Side-chain swaps in a minibinder against a BD-FAE-like domain-containing protein

The target is a BD-FAE-like domain-containing protein.

Target sequence: METQMIGRRPLLAAAGAALVAPAALAGTTPERIPLWPGTPPGGGGPQGPERVNTKGSVRDIPAPYLTLYRPQSPNGAAVLVAGGGGYRHIEMGTEADPAALWLNARGITAFTLAYRMPGEGWAAGAQAPFQDAQRAIRLIRARAKNDGLDAQRLGVLGFSAGGHLMGLAADWSDFRSYAPVDGADFLSARPDNAALAYPIITLEAPYQHTSTAKILVGQDADTQARAEWSVQTHLRPGAPPFFLVQAKDDPISNPANTIIMAQACRRAGVQVDFHQLPSGGHGFAMGRPGTPTMDWPGWYENWLRAQGMLVS

Starting minibinder: MSRFDSDEDRERRERRMRQLARIFARAFAEVAEEMAEVPGDPAERRELEEEYEEMVAEYREHLQDLLRER

Predicted starting complex, target first:
């Protein structure tokens, strides 16, 4: 198995400064879209500029944003993509951008999310990234006509901690995390479907030993706080369908996370397509050559088709 | 309360331990390579040193979690 571990590959160190490299293969330059018309709710945060390391991990984001990746042959469906990074940074280069390009190859318009990090001085704290996720979904819908999109075919895809964020965006979508700042905020924040790859789901014991749990609720959080910021606890009838994938040997997110989520979906009558890889660890993004993780994008593609996200 | 540590449970734990070691060994090697290539800008070197220290702490935490999964 000749694969690079969850190394921080710097595909885009220069592109982090210039915002151009991944979309050059798609024939258009990615468009950066600010999430908020002014200061994000609550204010605070880093003053900038954002920092991008040699592997394309992003932190110190002073103003959250989307990056729009347009496919050459758009089919009208859209997916919001959130990379992981434990709520300490965002794996744009290794997770979000490759996923956006994979989606583009299938005619799906992709938006990658640069969300706020709770530990970077935002007054909204743990709510900051969740506010950004809800705003992102609403903003994509507000732009749908101008971007040639069907506002009712908007999915989410999240990796690791980004899976936690996209999971909450999907099943806690009726929570009002911020007061409306413009007309987009009167549109639905509920995505039409959700795919979570090696996600963090629960912050509850015994699975509380994660960067996600530490940053969102703290080392000494009580059971109520841990349940509130867990994903599975918000599942109710009417949540969108879920796709879940995780490796049985994941050392970062205990494999129980997706089992717990799948069980919660079934108890709530929510559709779930649940896949366990026999191996692959964590951070395999859209599949790592020479490993079983290469199988999961095909499962995701089949599920996207079942959700009406693909032509034919 | 007493539960046998089955051969399958032991093997699963060992596979997770190996994956953890692989992930962090590659990450440490990549930071070391970057430090060797940086000509001496003290700010850049300090940032890489902080990244390395964070990785050590993260590795220790996950290792402790795995050792307690019995």

The structures and binding effects here all come from prediction, so treat them as plausible estimates that have not been measured.

Trial 1 makes the swap p.Ile23Met in the binder's first helix, and the result is expected to be a stronger binder. Ile23 rests against the target's Pro251, whereas Met23 lies against the neighboring Ile252. Methionine is longer, unbranched and more flexible, which probably helps it reach and fit that nonpolar side chain. This becomes the working design.

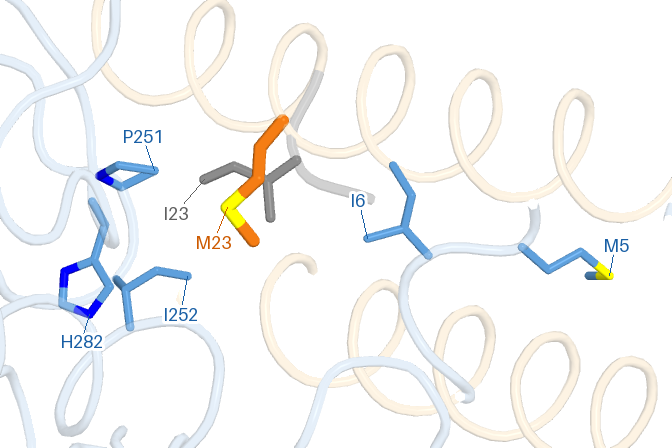
The p.Ile23Met swap near target Pro251, Ile252 and His282, with the old side chain in gray, the new one in orange and target residues in blue. Throughout, dashed lines are the polar contacts of just the one model drawn; the description keeps to bonds found in a majority of the models.

Trial 2 combines p.Glu54Gln and p.Glu58Ala in the second helix. Expect a much weaker binder. Glu54 forms a salt bridge with target Arg59, Glu58 has no consistent partner, and the variant cannot be placed reliably on the target. Losing the charge pair may matter, but two negative charges go at once and their effects cannot be separated. Both swaps are dropped.

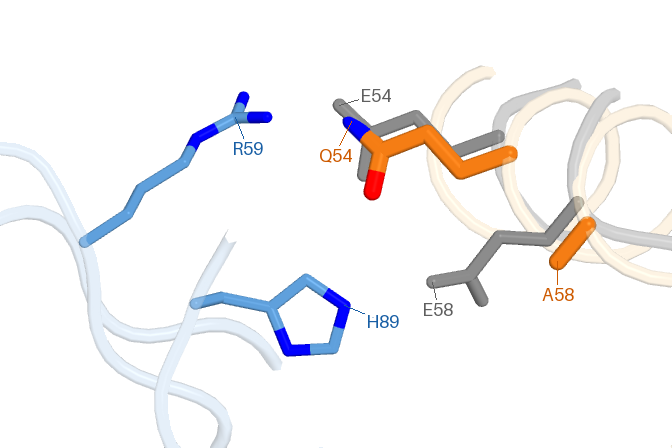
The p.Glu54Gln and p.Glu58Ala swaps near target Arg59 and His89, with the variant overlaid on the earlier pose.

With p.Glu44Trp in trial 3, predicted binding is about the same. Glu44, in the second helix, only grazes target Arg8, while the tryptophan leans on target Thr54. A large ring against a small polar residue apparently adds little, and Glu44 stays.

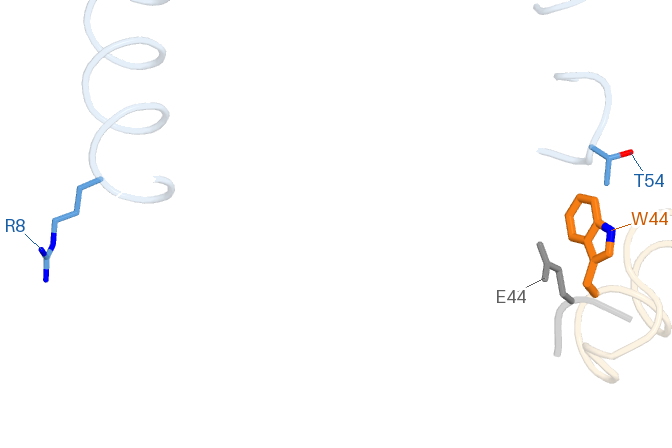
The p.Glu44Trp swap with target Arg8 and Thr54.

Trial 4 pairs p.Leu20Tyr in the first helix with p.Glu51Gln in the second, giving what should be a far weaker binder. Leu20 sits against target Pro251, and Glu51 touches target Asn53 and Thr54, hydrogen bonding to the latter. The variant has no dependable binding position. Tyrosine may fit the proline less well than leucine, and glutamine is a weaker hydrogen bond acceptor than glutamate. Either could be responsible, and neither is kept.

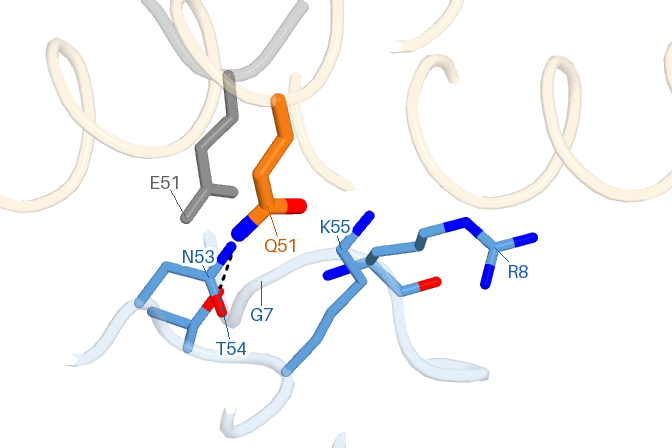
The p.Glu51Gln swap with target Asn53, Thr54 and Lys55.

In trial 5, p.Leu66Thr and p.Glu69Asp are expected to make a much weaker binder. Leu66, late in the second helix, also meets target Pro251, and Glu69, in the tail beyond it, hydrogen bonds to target Asn254. The variant's placement is too uncertain to read new contacts. Threonine offers less nonpolar surface and suits a helix less well, while aspartate keeps the charge but shortens the reach. The working design is unchanged.

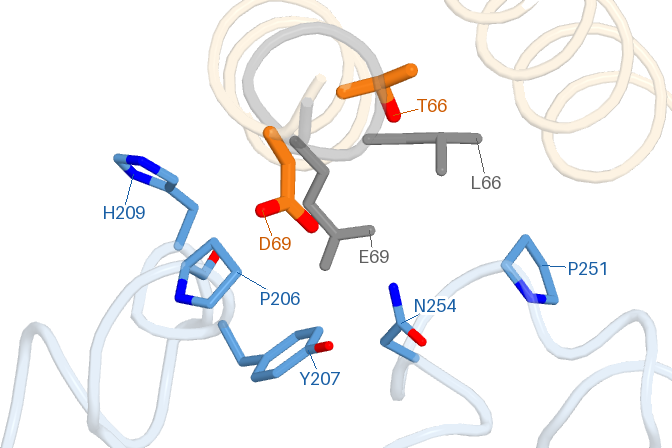
The p.Leu66Thr and p.Glu69Asp swaps with target His209, Pro251 and Asn254.

Trial 6 brings in p.Arg16Lys, p.Leu48Ile and p.Arg68Gln, and the prediction is a far weaker binder. Arg16, in the first helix, spreads across the target's Asp249 to Pro255 stretch and hydrogen bonds to the backbone of Asp250 and Pro251. Lys16 still touches Asp249, Pro251 and Pro255 but loses those bonds. In the second helix, Ile48 gives up a faint contact with target Thr54, and Gln68 adds a hydrogen bond to target His209. Binder Glu34 also reaches Thr54. My main suspect is position 16, since lysine lacks arginine's flat, multi-donor head, though that swap is not isolated. All are discarded.

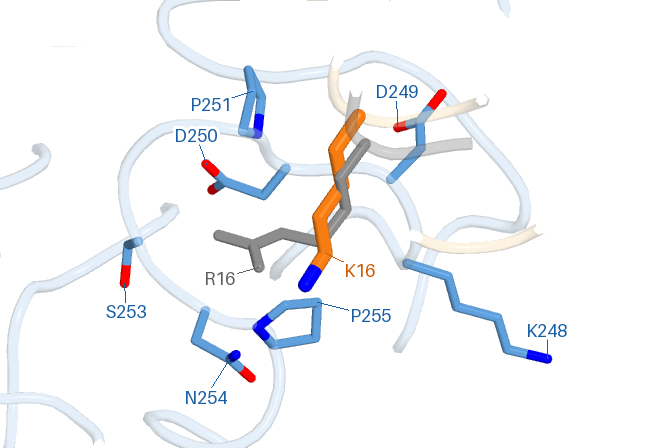
The p.Arg16Lys swap with target Asp249, Asp250, Pro251, Asn254 and Pro255.

For trial 7 the swaps are p.Arg16Met, p.Glu58Trp and p.Glu69Arg. A much weaker binder is expected, and no reliable complex emerges. Methionine's side chain cannot donate Arg16's hydrogen bonds, Arg69 replaces the acceptor facing target Asn254 with a positively charged donor, and Trp58 adds bulk where there was no regular contact. Any of these could contribute, and none carries forward.

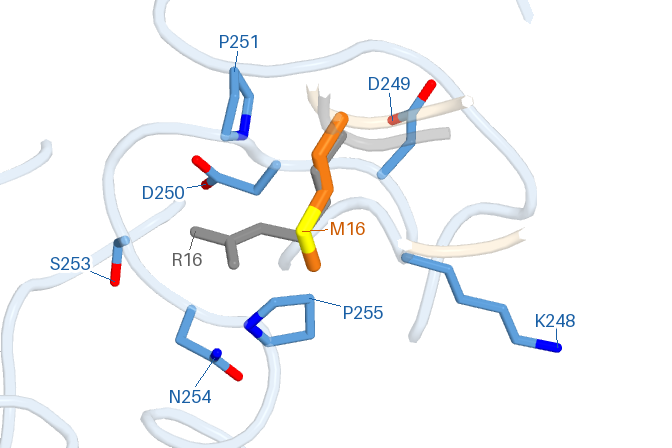
The p.Arg16Met swap with target Asp249, Asp250, Pro251 and Asn254.

Trial 8, with p.Leu20Val and p.Glu50Ala, is predicted to be a far weaker binder. Beforehand, Leu20 covers target Pro251 and Glu50, in the second helix, just brushes target Arg51. Afterward, the binder's position is unresolved. Valine is shorter and less helix-friendly than leucine. Taken with the tyrosine variant, this suggests position 20 needs a particular shape, although both came with another swap. Leu20 and Glu50 remain.

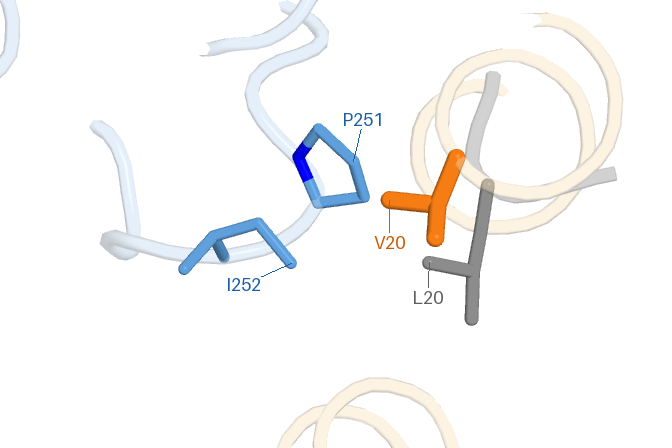
The p.Leu20Val swap near target Pro251 and Ile252, with the variant overlaid on the earlier pose.

Trial 9 introduces p.Glu51Asn and p.Glu69Leu, for an expected large drop in binding strength. The hydrogen bonds to target Thr54 and Asn254 disappear, and neither new residue finds a lasting partner. Asparagine is shorter and neutral, and leucine has no polar group to offer. The binder shifts, gaining a salt bridge from its Glu30 to target Lys55 but losing one from its Asp65 to target Lys214. The lost hydrogen bonds may have helped hold it in place. The pair is set aside.

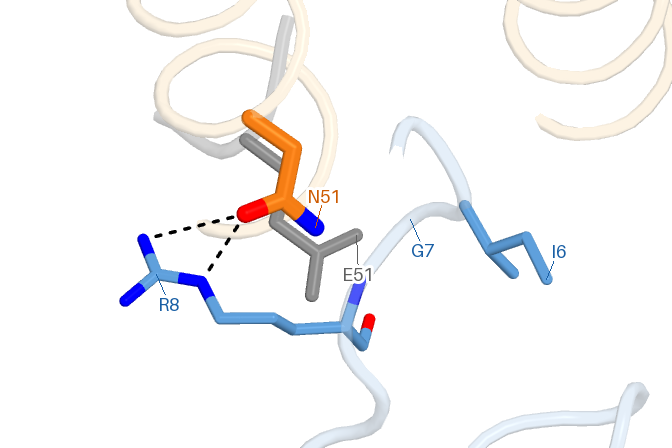
The p.Glu51Asn swap near target Ile6, Gly7 and Arg8, with the old binder overlaid on the new pose.

Trial 10 combines p.Gln19Met, p.Arg26Glu and p.Asp41Asn, and it is expected to be a stronger binder. In the first helix, Met19 keeps glutamine's contacts with target Asp249, Pro251 and Gly281 while giving up the hydrogen bond to Asp249. A nonpolar chain may suit the proline and glycine surface better. Further along, Glu26 removes a positive charge from near target Arg288, plausibly easing repulsion without forming a contact itself. Loop position 41 stays clear of the target. The credit cannot be divided, and all three join the working design.

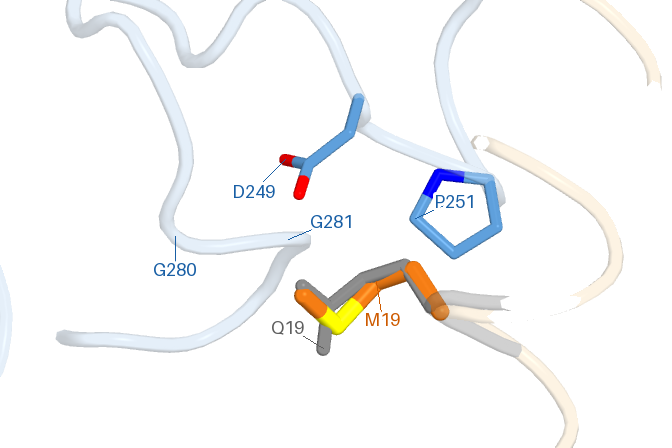
The p.Gln19Met swap with target Asp249, Pro251, Gly280 and Gly281.

Trial 11 is p.Met35Ile, which leaves expected binding essentially unchanged. Neither side chain at this first-helix position engages the target, and one nonpolar residue seems to serve as well as the other. Met35 is retained.

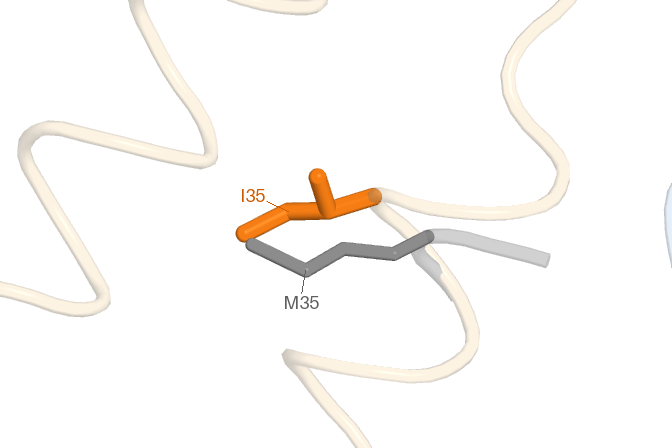
The p.Met35Ile swap, with no target residue close enough to draw.

Trial 12 tests p.Arg68Ala and gives neither a stronger nor a weaker predicted binder. Alanine still touches target His209 and removes a positive charge near target Lys214. The long side chain looks dispensable, which also makes position 68 a less likely culprit in trial 6. The working design keeps Arg68.

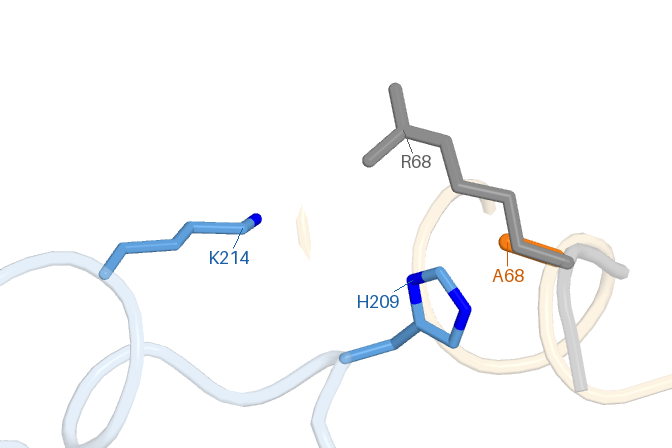
The p.Arg68Ala swap with target His209 and Lys214.

In trial 13, p.Glu30Trp and p.Glu69His yield what is expected to be a much weaker binder. Trp30, in the first helix, lies against target Lys55, which Glu30 only skimmed. His69 leaves target Asn254 to touch Pro206 and His209, hydrogen bonding to the Pro206 backbone. The binder moves, its Arg68 gains a hydrogen bond to His209, and its Asp65 loses the salt bridge to target Lys214. The new contacts apparently do not make up for the displacement. Every replacement of Glu69 has accompanied a large predicted loss, though never as a lone swap. Both swaps are dropped.

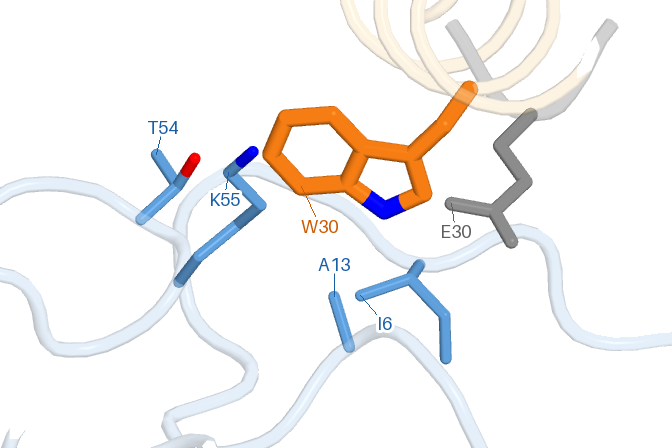
The p.Glu30Trp swap with target Thr54 and Lys55.

Trial 14 makes p.Glu47Asp and p.Asp65Asn in the second helix. The expected result is a stronger binder. Asp47 loses a marginal contact with target Thr54, and Asn65 stays against target His209 but gives up the salt bridge to Lys214. Binder Glu51 picks up contact with target Asn53. These contacts do not readily explain the gain, but they suggest that the Asp65 salt bridge is not essential. Both swaps enter the working design.

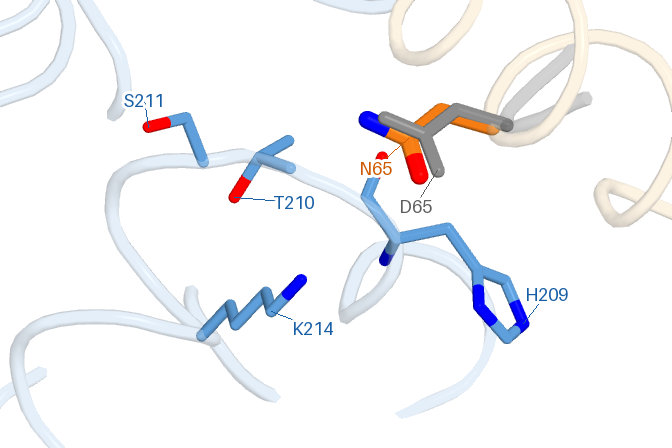
The p.Asp65Asn swap with target His209, Thr210, Ser211 and Lys214.

With p.Glu37Leu and p.Glu54Asp, trial 15 is expected to bind about as well as the working design. Position 37, in the first helix, is out of contact either way. The shorter Asp54 reduces the salt bridge with target Arg59 to a slight touch. So that bridge alone probably does not explain trial 2, where the loss of negative charge may have counted for more. Neither swap is adopted.

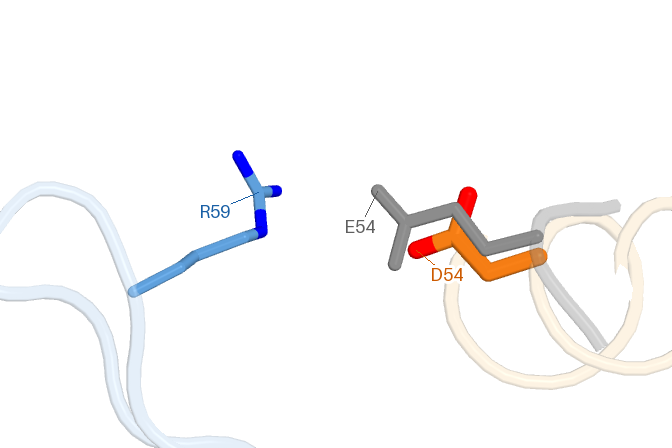
The p.Glu54Asp swap with target Arg59.

Trial 16 reverses a charge with p.Arg12Asp, and predicted binding hardly moves. Neither residue at this first-helix position holds a target contact. Binder Arg15 comes to rest against target Asp249, with no evident benefit. Arg12 stays.

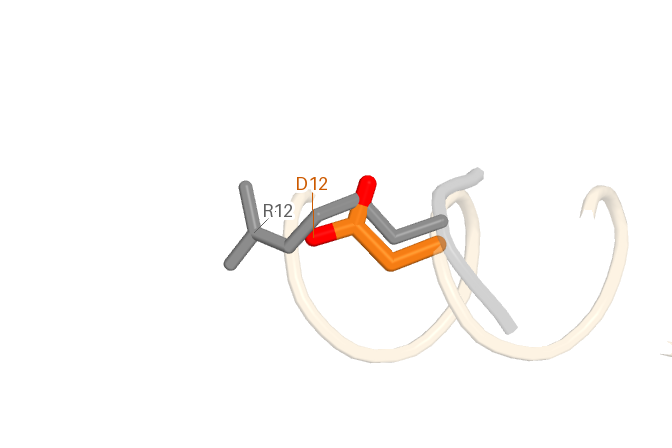
The p.Arg12Asp swap, with no target residue close enough to draw.

The best design overall comes from trial 14 and carries p.Gln19Met, p.Ile23Met, p.Arg26Glu, p.Asp41Asn, p.Glu47Asp and p.Asp65Asn. It is expected to be a far stronger binder than the starting design, and its interface is modelled with confidence.

Final sequence: MSRFDSDEDRERRERRMRMLARMFAEAFAEVAEEMAEVPGNPAERRDLEEEYEEMVAEYREHLQNLLRER

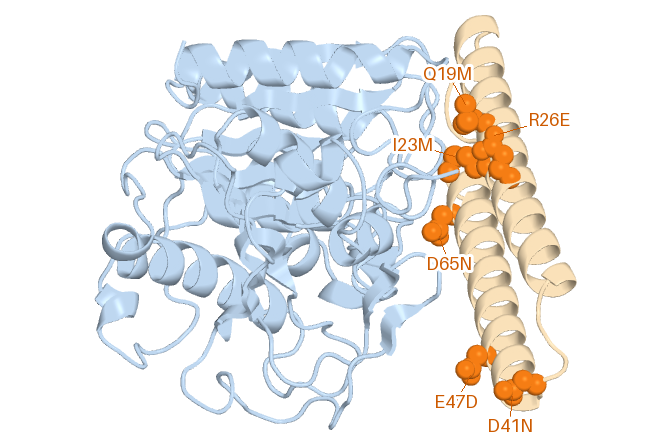
The final complex, with the target in pale blue, the binder in pale orange and side chains that differ from the start as orange spheres.

The predictions favor a nonpolar patch over the target's Pro251 and Ile252, made from binder Met19, Leu20 and Met23, with His62 also against Ile252. Met23, which in the final complex touches both residues and target His282, is the only gain traced to a single swap. Beside this patch, they favor arginine at binder position 16 to hydrogen bond with the target's Asp250 backbone.

Around the edges, the favored side chains are mostly glutamates. Binder Glu51 and Glu69 hydrogen bond to target Thr54 and Asn254. Binder Glu34, Glu50 and Glu54 pair with target Lys55, Arg51 and Arg59 respectively, and binder Glu61 with target Arg88 and Lys214. A neutral asparagine at binder position 65 is accommodated against target His209.

On evidence from combined swaps, the predictions argue against replacing binder Arg16, Leu20, Glu51 or Glu69, against neutralizing Glu54 and Glu58 together, and perhaps against a small polar residue at 66 or a positive charge at 26. Adding tryptophan at the edges brings new contacts but no predicted gain.